The target is a bacterial BrnT family toxin.

Target sequence: MWDWDEEKRRSNLAKHGVDFAAIEDFEWSSALIRTDARRDYSELREAALGLIGPRVHFVAFTRRSGRIRIICLRKANGREEKLWIAERGS

Starting antibody Fv: VH: EVQLVQSGAEVKKPGESLKISCKGSGYNFTDYAIGWVRQMPGKGLEWMGMIIPFLDISYYSEKFKVQVTISADKSISTAYLQWSSLKASDTAMYYCARTERRRGIRKEYWGQGTLVTVSS VL: DIVMTQTPLSLSVTPGQPASISCRSSQSLENPFGVDLLHWYLQKPGQSPQLLIYEASKRASGVPDRFSGSGSGTDFTLKISRVEAEDVGVYYCMQDLRLPKTFGQGTKVEIK

A model of the two together, with the target as the first chain:
């Protein structure tokens, strides 16, 4: 149901140190999800902030014709982590 | 090996405070969230909330948000569930649990449970 | 909150016979990647809950292959192909898609 471009996987791993396969460990129940529908409309783009292990991560992915494709997976930056904490911390 | 060991059974009166513990061993404590589950006598399981020790953040189910405090002490690898003023309706078995996800494989580790009895 | 409804709530089974437990959710349990975040647990008498099936159909480590899970979306089933005495206890489904995580009411399985 979902996939990735292998060149993008290798580039993402080199740049961010995170293999796209780690998405299988992403914690969806506490994730913050955002949909970004753009006027240039080859794809619907979504992003989420959520935990992989102890660390908040950012994932970007697209939905196209029932397929889901990972674009980016990386540790959240400080601003993103603070956002996640503010929305999920009690 | 990975273990979650909970503090022993408690018998309390209404109005008293209580703090029960869940000590994790056999892994890096800050790597995983710890959840708490209540089971009232003869009833099913209820998820209460969790703590993420790395971030020192707790999340609560709305039902429990004002009734308990979930905390952790990373230096001794221990999570806590705490009441400032117990009620008879707090009588239940309380479990802590940790979920591990690795390469798409899910494993779970549960404490042995702590029975809390609150009666006049 | 996502409501989880189990049927039946109690089940009495002759040893060696099959058993089937249904779990329905008030909304789809499919995550954005098409995975159903529905898990099954067994709580044996006097014990802590133990994971049996995760993500609707995947058997947890050490769980015998007589246990199987199926279903998607809002309808899920746990099957035991041949019930054994050690399978006695209360079975729970749980959704892991949204906080708070929620359990079904439980299904008590007894041998008769």
């Amino acid at each position: 149901m979902w996939d990735w471009d292998e060149e993008k996987r290798r580039s993402n791993l080199a740049k961010h140190g995170v293999d796209f396969a780690a998405i299988e460990d992403f914690e969806w129940s506490s994730a913050l999800i955002r949909t970004d529908a753009r006027r240039d409309y080859s794809e619907l783009r979504e992003a989420a902030l959520g935990l992989i292990g102890p660390r908040v991560h950012f994932v970007a992915f697209t939905r196209r014709s029932g397929r889901i494709r990972i674009i980016c997976l990386r540790k959240a930056n400080g601003r993103e982590e603070k956002l996640w904490i503010a929305e999920r911390g009690s | 090996e990975v273990q979650l060991v909970q503090s022993g059974a408690e018998v309390k009166k209404p109005g008293e405070s209580l703090k029960i513990s869940c000590k994790g061993s056999g892994y890096n404590f800050t790597d995983y969230a710890i959840g708490w589950v209540r089971q009232m006598p003869g009833k099913g399981l209820e998820w209460m909330g969790m703590i993420i020790p790395f971030l020192d953040i707790s999340y609560y189910s709305e039902k429990f948000k004002v009734q308990v405090t979930i905390s952790a002490d990373k230096s001794i690898s221990t999570a806590y569930l705490q009441w400032s003023s117990l009620k008879a309706s707090d009588t239940a078995m309380y479990y802590c649990a940790r979920t591990e996800r690795r390469r798409g494989i899910r494993k779970e580790y549960w404490g042995q449970g702590t029975l809390v009895t609150v009666s006049s | 909150d996502i409501v989880m409804t189990q049927t039946p709530l109690s089940l009495s089974v002759t040893p060696g016979q099959p058993a089937s437990i249904s779990c329905r959710s008030s909304q789809s349990l499919e995550n954005p990647f098409g995975v159903d975040l529905l898990h099954w647990y067994l709580q044996k008498p006097g014990q802590s809950p133990q994971l049996l099936i995760y993500e609707a159909s995947k058997r947890a480590s050490g769980v015998p292959d007589r246990f199987s899970g199926s279903g998607s979306g809002t309808d899920f089933t746990l099957k035991i192909s041949r019930v054994e005495a050690e399978d006695v206890g209360v079975y729970y489904c749980m959704q892991d898609l949204r906080l708070p995580k929620t359990f079904g009411q439980g299904t008590k399985v007894e041998i008769k």

All structures and binding outcomes here are predictions from a computer model, and none has been measured.

The first candidate combines heavy-chain p.Gly104Lys + light-chain p.Pro32Gln (each chain is numbered sequentially). Gly104, in CDR-H3, hydrogen-bonds through its backbone to target Asp25, while Pro32, in CDR-L1, rests against target Trp28 and Phe61. The pair is predicted to impair binding severely. The model cannot place this variant reliably, so its contacts are unknown. Glycine is unusually flexible and proline unusually rigid, so either swap could disturb a loop.

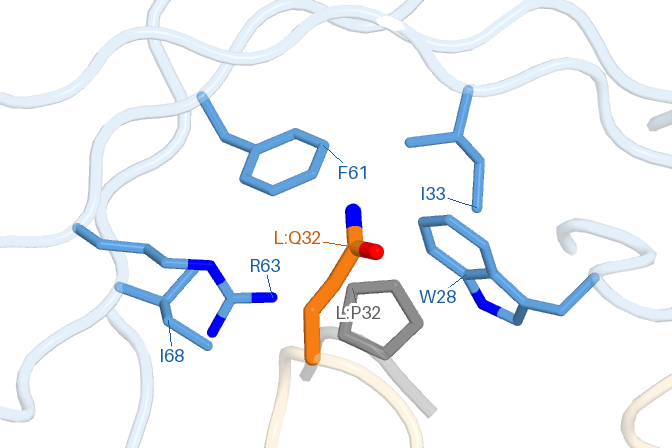
Light-chain p.Pro32Gln is overlaid on the earlier pose, with the old side chain gray, the new one orange and target residues, including Trp28 and Phe61, blue. Only one of the repeated predictions is pictured each time, with dashes for its possible hydrogen bonds; the text follows the consensus of the predictions, so the two can differ.

Again from the starting design comes light-chain p.Pro32Ile + p.Leu97Gln. Pro32 lies against the same target aromatics, and Leu97, in CDR-L3, grazes target Trp28 and Ser29. Computed binding goes down sharply, and no dependable complex emerges. Keeping position 32 hydrophobic may not be enough, although the polar glutamine could also be responsible.

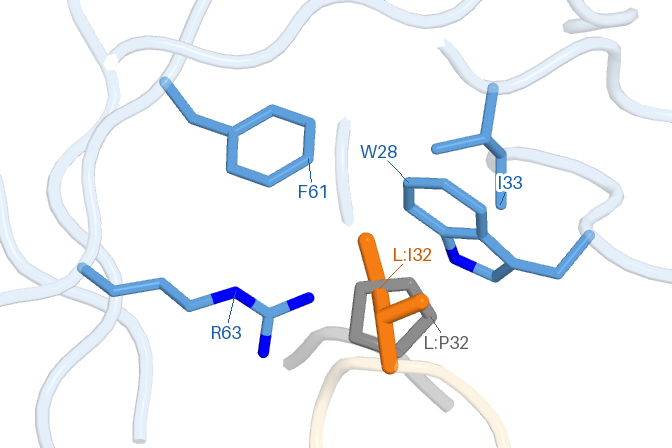
Light-chain p.Pro32Ile is shown with target Trp28, Ile33, Phe61 and Arg63.

The next candidate is heavy-chain p.Thr30Met + light-chain p.Phe33Tyr. Thr30, in CDR-H1, only brushes target Pro54, whereas Phe33 sits among target Trp2, Ile23, Trp28, Phe61, Ile68 and Ile70. The swaps are expected to reduce affinity greatly. The binding geometry is uncertain, but burying a tyrosine hydroxyl in so nonpolar a pocket is a plausible cost.

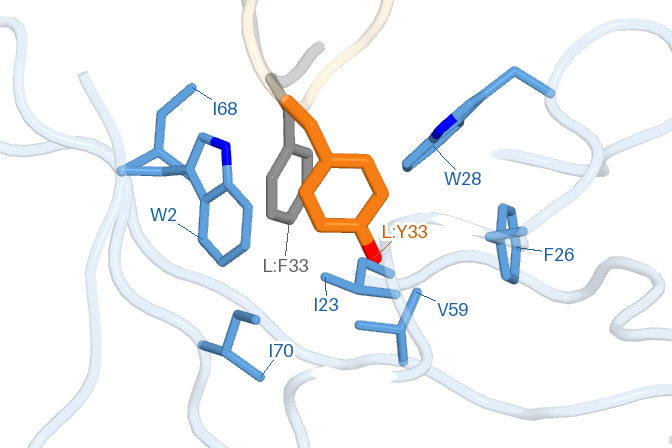
Light-chain p.Phe33Tyr is overlaid on the earlier pose among target Trp2, Ile23, Trp28, Ile68 and Ile70.

Light-chain p.Leu97Ile + p.Arg98Gln changes neighbors at the interface's edge. Both old residues lightly touch target Ser29, and Leu97 also reaches target Trp28. This candidate is predicted to improve binding and becomes the running best, carrying both swaps forward. The new residues make the same faint contacts, which leaves the gain unexplained.

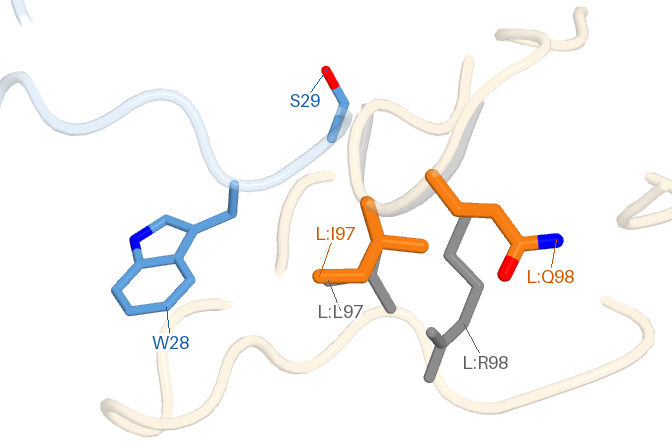
Light-chain p.Leu97Ile + p.Arg98Gln appears beside target Trp28 and Ser29.

On that background comes heavy-chain p.Arg102Trp + light-chain p.Pro32Leu. Arg102 skims target Asp25. Pro32 now contacts target Trp28, Ile33 and Phe61, and its backbone hydrogen-bonds to target Arg63. By the model, this candidate is far less likely to bind than the running best. It has no trustworthy pose, and either the lost proline ring or the bulky tryptophan might be the cause.

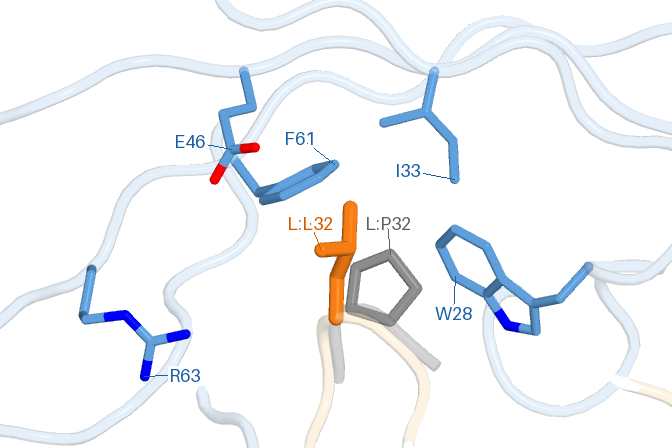
Light-chain p.Pro32Leu is drawn with target Trp28, Ile33, Phe61 and Arg63.

Heavy-chain p.Arg101Tyr + p.Arg102Lys alters CDR-H3 where it faces an acidic stretch. Arg101 lies against target Asp25 and forms a salt bridge with target Glu27, while Arg102 hardly meets Asp25. Computed binding falls steeply. Tyr101 and Lys102 keep their Asp25 contacts, but the salt bridge is gone. The missing charge at 101 probably matters most, outweighing any relief as light-chain Asp96 ceases to sit near the similarly charged Glu27.

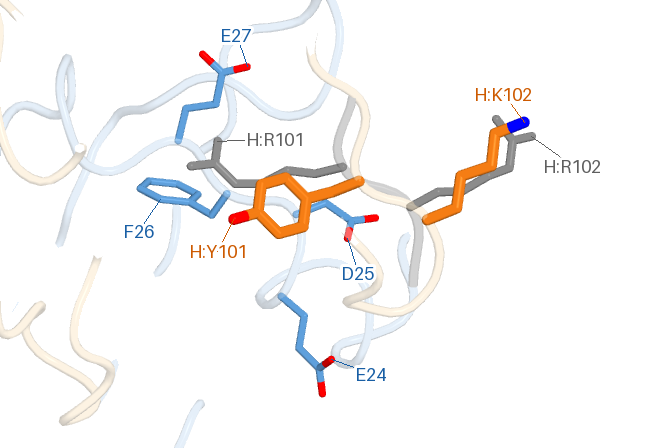
Heavy-chain p.Arg101Tyr + p.Arg102Lys faces target Glu24, Asp25, Phe26 and Glu27.

A single swap, light-chain p.Ile97Phe, replaces a residue in marginal contact with target Trp28 and Ser29. It is predicted to impair binding badly, and the model finds no convincing placement. With isoleucine and leucine both accommodated here, the aromatic ring may be too large for the loop's own packing.

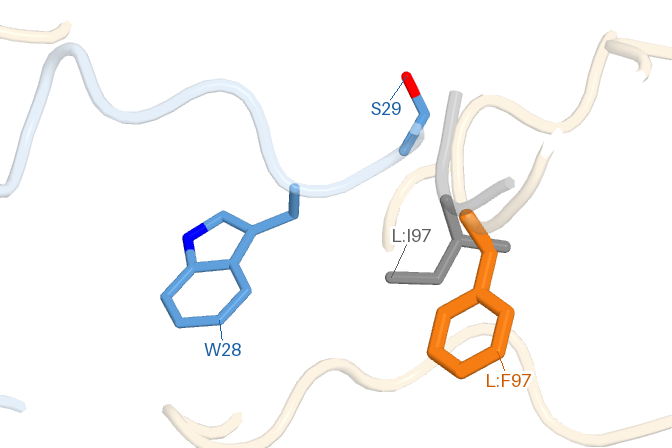
Light-chain p.Ile97Phe is shown next to target Trp28 and Ser29.

Heavy-chain p.Phe54Tyr + light-chain p.Phe33Lys exchanges two phenylalanines. Phe54, in CDR-H2, leans on target Pro54 and Arg55, and Phe33 fills the hydrophobic pocket beside target Trp28. A large reduction in affinity is expected. Tyr54 keeps its partners, but Lys33 gives up most of the pocket, touching target Met1 and Trp2 and forming a salt bridge with target Glu24. That ion pair seems a poor substitute for a buried ring.

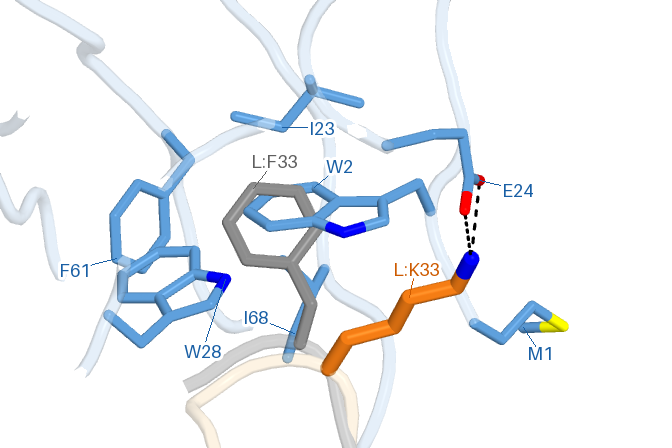
Light-chain p.Phe33Lys appears with target Met1, Trp2, Glu24, Trp28 and Phe61.

Another candidate joins heavy-chain p.Ile52Tyr + light-chain p.Pro32Met. Ile52, in CDR-H2, nestles against target Leu51 and Trp84, and Pro32 against target Trp28, Ile33 and Phe61. The model rates binding as much less likely and offers no reliable structure. Tyrosine may crowd its site, although every candidate lacking Pro32 fares similarly, whichever swap accompanies it.

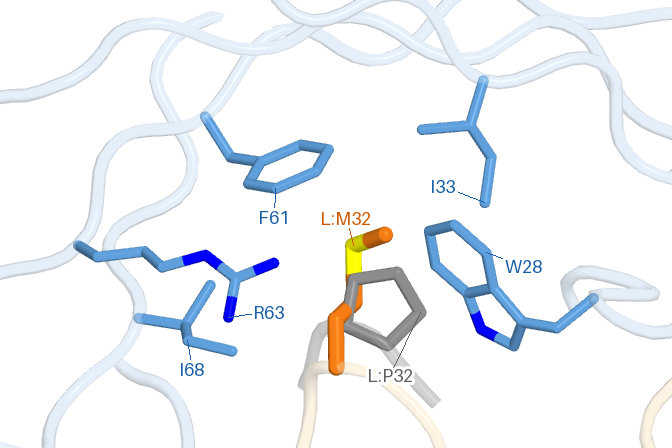
Light-chain p.Pro32Met is drawn among target Trp28, Ile33, Phe61, Arg63 and Ile68.

Heavy-chain p.Ile52Leu + p.Ser58Phe stays within CDR-H2. Ile52 contacts target Leu51 and Trp84, and the Ser58 backbone hydrogen-bonds to target Ser90. Computed binding is essentially unchanged, so neither swap is kept. Leu52 retains only Leu51, while Phe58 preserves the backbone bonding, which needs no particular side chain. Elsewhere, heavy-chain Asp31 gains contact with target Pro54 and light-chain Leu99 loosens from target Ser29 and Ser30, shifts that may cancel out.

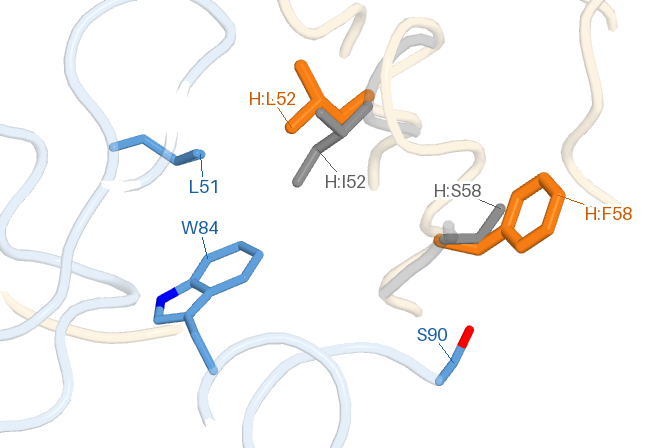
Heavy-chain p.Ile52Leu + p.Ser58Phe is shown with target Leu51, Trp84 and Ser90.

In heavy-chain p.Asp31Ser + p.Ile57His, the outgoing Asp31 just reaches target Gly53 and Pro54, while Ile57 lies along target Trp84, Ile85 and Gly89 at the end of a helix. The pair is expected to reduce affinity. Ser31 remains peripheral, and His57 holds only Ile85. The more polar histidine probably covers this hydrophobic surface less well, a loss apparently not offset by a new backbone hydrogen bond from heavy-chain Gly104 to target Glu24.

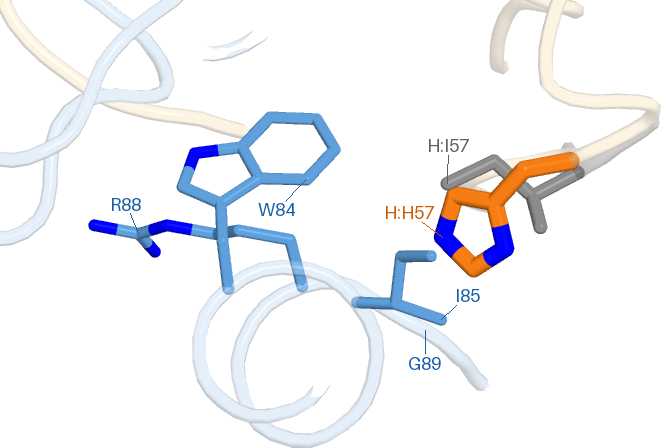
Heavy-chain p.Ile57His appears beside target Trp84, Ile85, Arg88 and Gly89.

Next is heavy-chain p.Gly104Phe + light-chain p.Asp96Pro. The Gly104 backbone bonds to target Asp25, and Asp96, in CDR-L3, sits near the like charge of target Glu27. Computed binding drops a long way, with no credible pose to inspect. Removing a repulsion could help in principle, but both swaps restrict the backbone and may distort their loops.

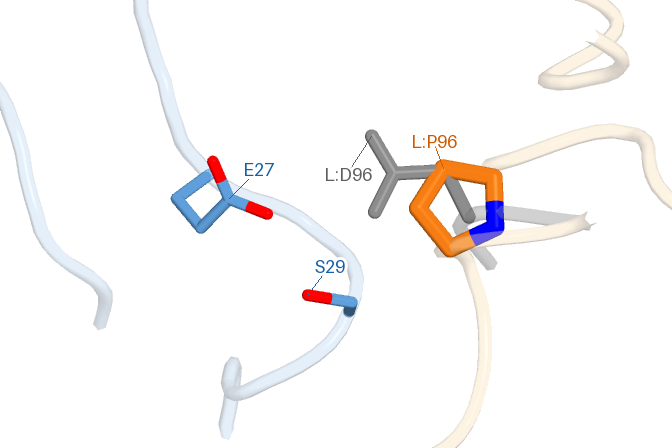
Light-chain p.Asp96Pro is overlaid on the earlier pose near target Glu27 and Ser29.

Heavy-chain p.Ile52Val + p.Tyr59Arg trims the residue touching target Leu51 and Trp84 and replaces a CDR-H2 tyrosine that scarcely meets target Arg88. The combination is expected to enhance affinity, and both swaps enter the running best. Val52 keeps only Leu51, while Arg59 lies against target Trp84 and Arg88 and hydrogen-bonds to the Trp84 backbone. Arginine's long stem and hydrogen-donating tip plausibly suit this helix end, though neither swap is tested alone.

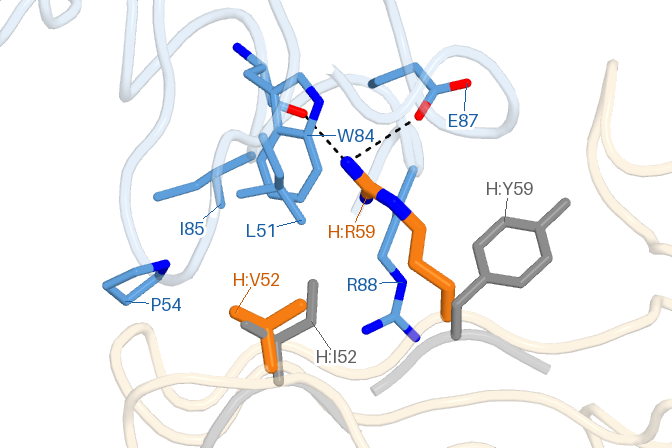
Heavy-chain p.Ile52Val + p.Tyr59Arg is drawn with target Leu51, Trp84, Ile85 and Arg88.

Built on this design, heavy-chain p.Asp31Leu + light-chain p.Lys101Arg changes two lightly engaged residues. Asp31 brushes target Gly53 and Pro54. Lys101, salt-bridged to target Glu27 in the starting design, now only grazes target Ser29. By the model, the candidate is far less likely to bind. Its placement is unresolved, and the sparse original contacts do not explain so large a loss.

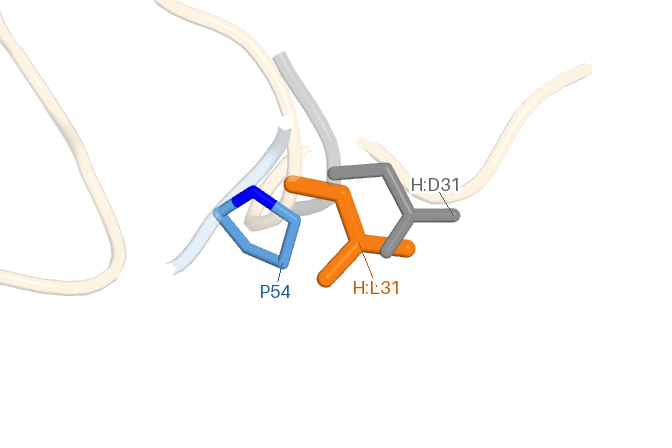
Heavy-chain p.Asp31Leu is shown near target Pro54.

Heavy-chain p.Leu55Tyr changes just one CDR-H2 residue, a leucine resting on target Trp84. Computed binding goes up, and the swap joins the running best. Tyr55 contacts target Arg55, Val56, Glu81 and Ile85, hydrogen-bonding to Glu81 and the Val56 backbone, while heavy-chain Ile57 takes up contact with target Trp84. The gain belongs to this swap, probably because the ring spans loop and helix while its hydroxyl finds polar partners.

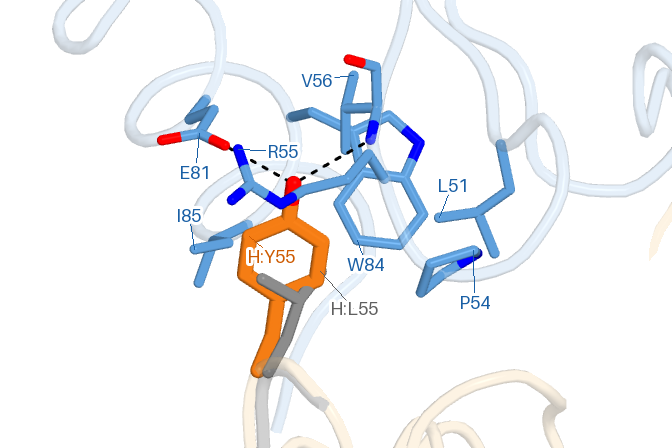
Heavy-chain p.Leu55Tyr appears among target Arg55, Val56, Glu81, Trp84 and Ile85.

Heavy-chain p.Arg103Tyr + light-chain p.Leu99Tyr involves two residues that hydrogen-bond through their backbones. Arg103 bonds to target Asp25, while Leu99 bonds to the backbone of target Ser29 and lies against Ser29 and Ser30. The pair is predicted to impair binding and is not kept. Tyr103 retains its bond, but Tyr99 keeps only the packing. Farther away, heavy-chain Ile57 leaves target Ile85 and heavy-chain Arg59 loses its bond to target Trp84, although heavy-chain Tyr55 gains contact with that tryptophan. The new rings may shift how the whole Fv sits.

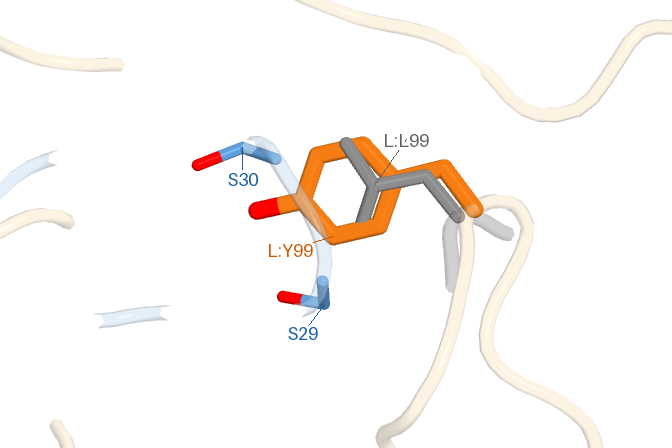
Light-chain p.Leu99Tyr is drawn beside target Ser29 and Ser30.

The best design overall carries heavy-chain p.Ile52Val + p.Leu55Tyr + p.Tyr59Arg and light-chain p.Leu97Ile + p.Arg98Gln. Its predicted binding is far better than that of the starting design.

Final antibody Fv: VH: EVQLVQSGAEVKKPGESLKISCKGSGYNFTDYAIGWVRQMPGKGLEWMGMIVPFYDISRYSEKFKVQVTISADKSISTAYLQWSSLKASDTAMYYCARTERRRGIRKEYWGQGTLVTVSS VL: DIVMTQTPLSLSVTPGQPASISCRSSQSLENPFGVDLLHWYLQKPGQSPQLLIYEASKRASGVPDRFSGSGSGTDFTLKISRVEAEDVGVYYCMQDIQLPKTFGQGTKVEIK

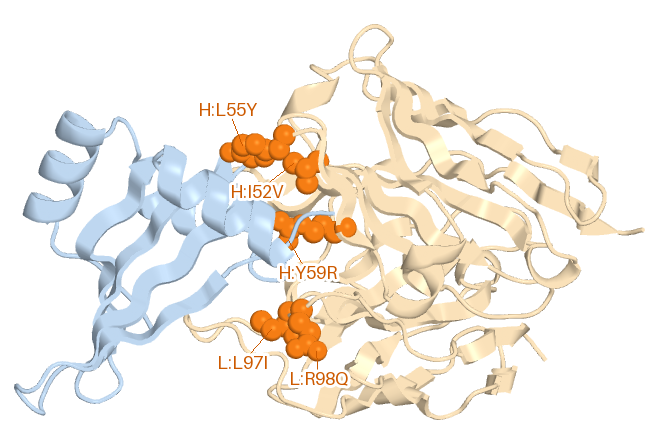
The whole complex shows the target in pale blue and the binder in pale orange, with side chains that differ from the start as orange spheres.

The predictions favor a binder that matches three patches on this target. At the hydrophobic site around target Trp28, they favor light-chain Pro32 and Phe33, a compact ring beside a nonpolar aromatic. At the acidic stretch, they favor a positive heavy-chain Arg101 opposite target Glu27, with the backbones of heavy-chain Arg103 and Gly104 bonding to target Asp25. Around the helix bearing target Trp84, they favor heavy-chain Tyr55 for both packing and hydrogen bonds, a hydrophobic Ile57, and Arg59 together with a small aliphatic residue at 52. In the light chain, Ile97 with Gln98 is preferred, next to a Leu99 whose backbone pairs with target Ser29.

The clearest thing to avoid is phenylalanine at light-chain 97. Paired swaps, which assign blame less surely, also argue against replacing light-chain Pro32 or heavy-chain Gly104, adding polarity at light-chain 33 or heavy-chain 57, and removing the charge at heavy-chain 101.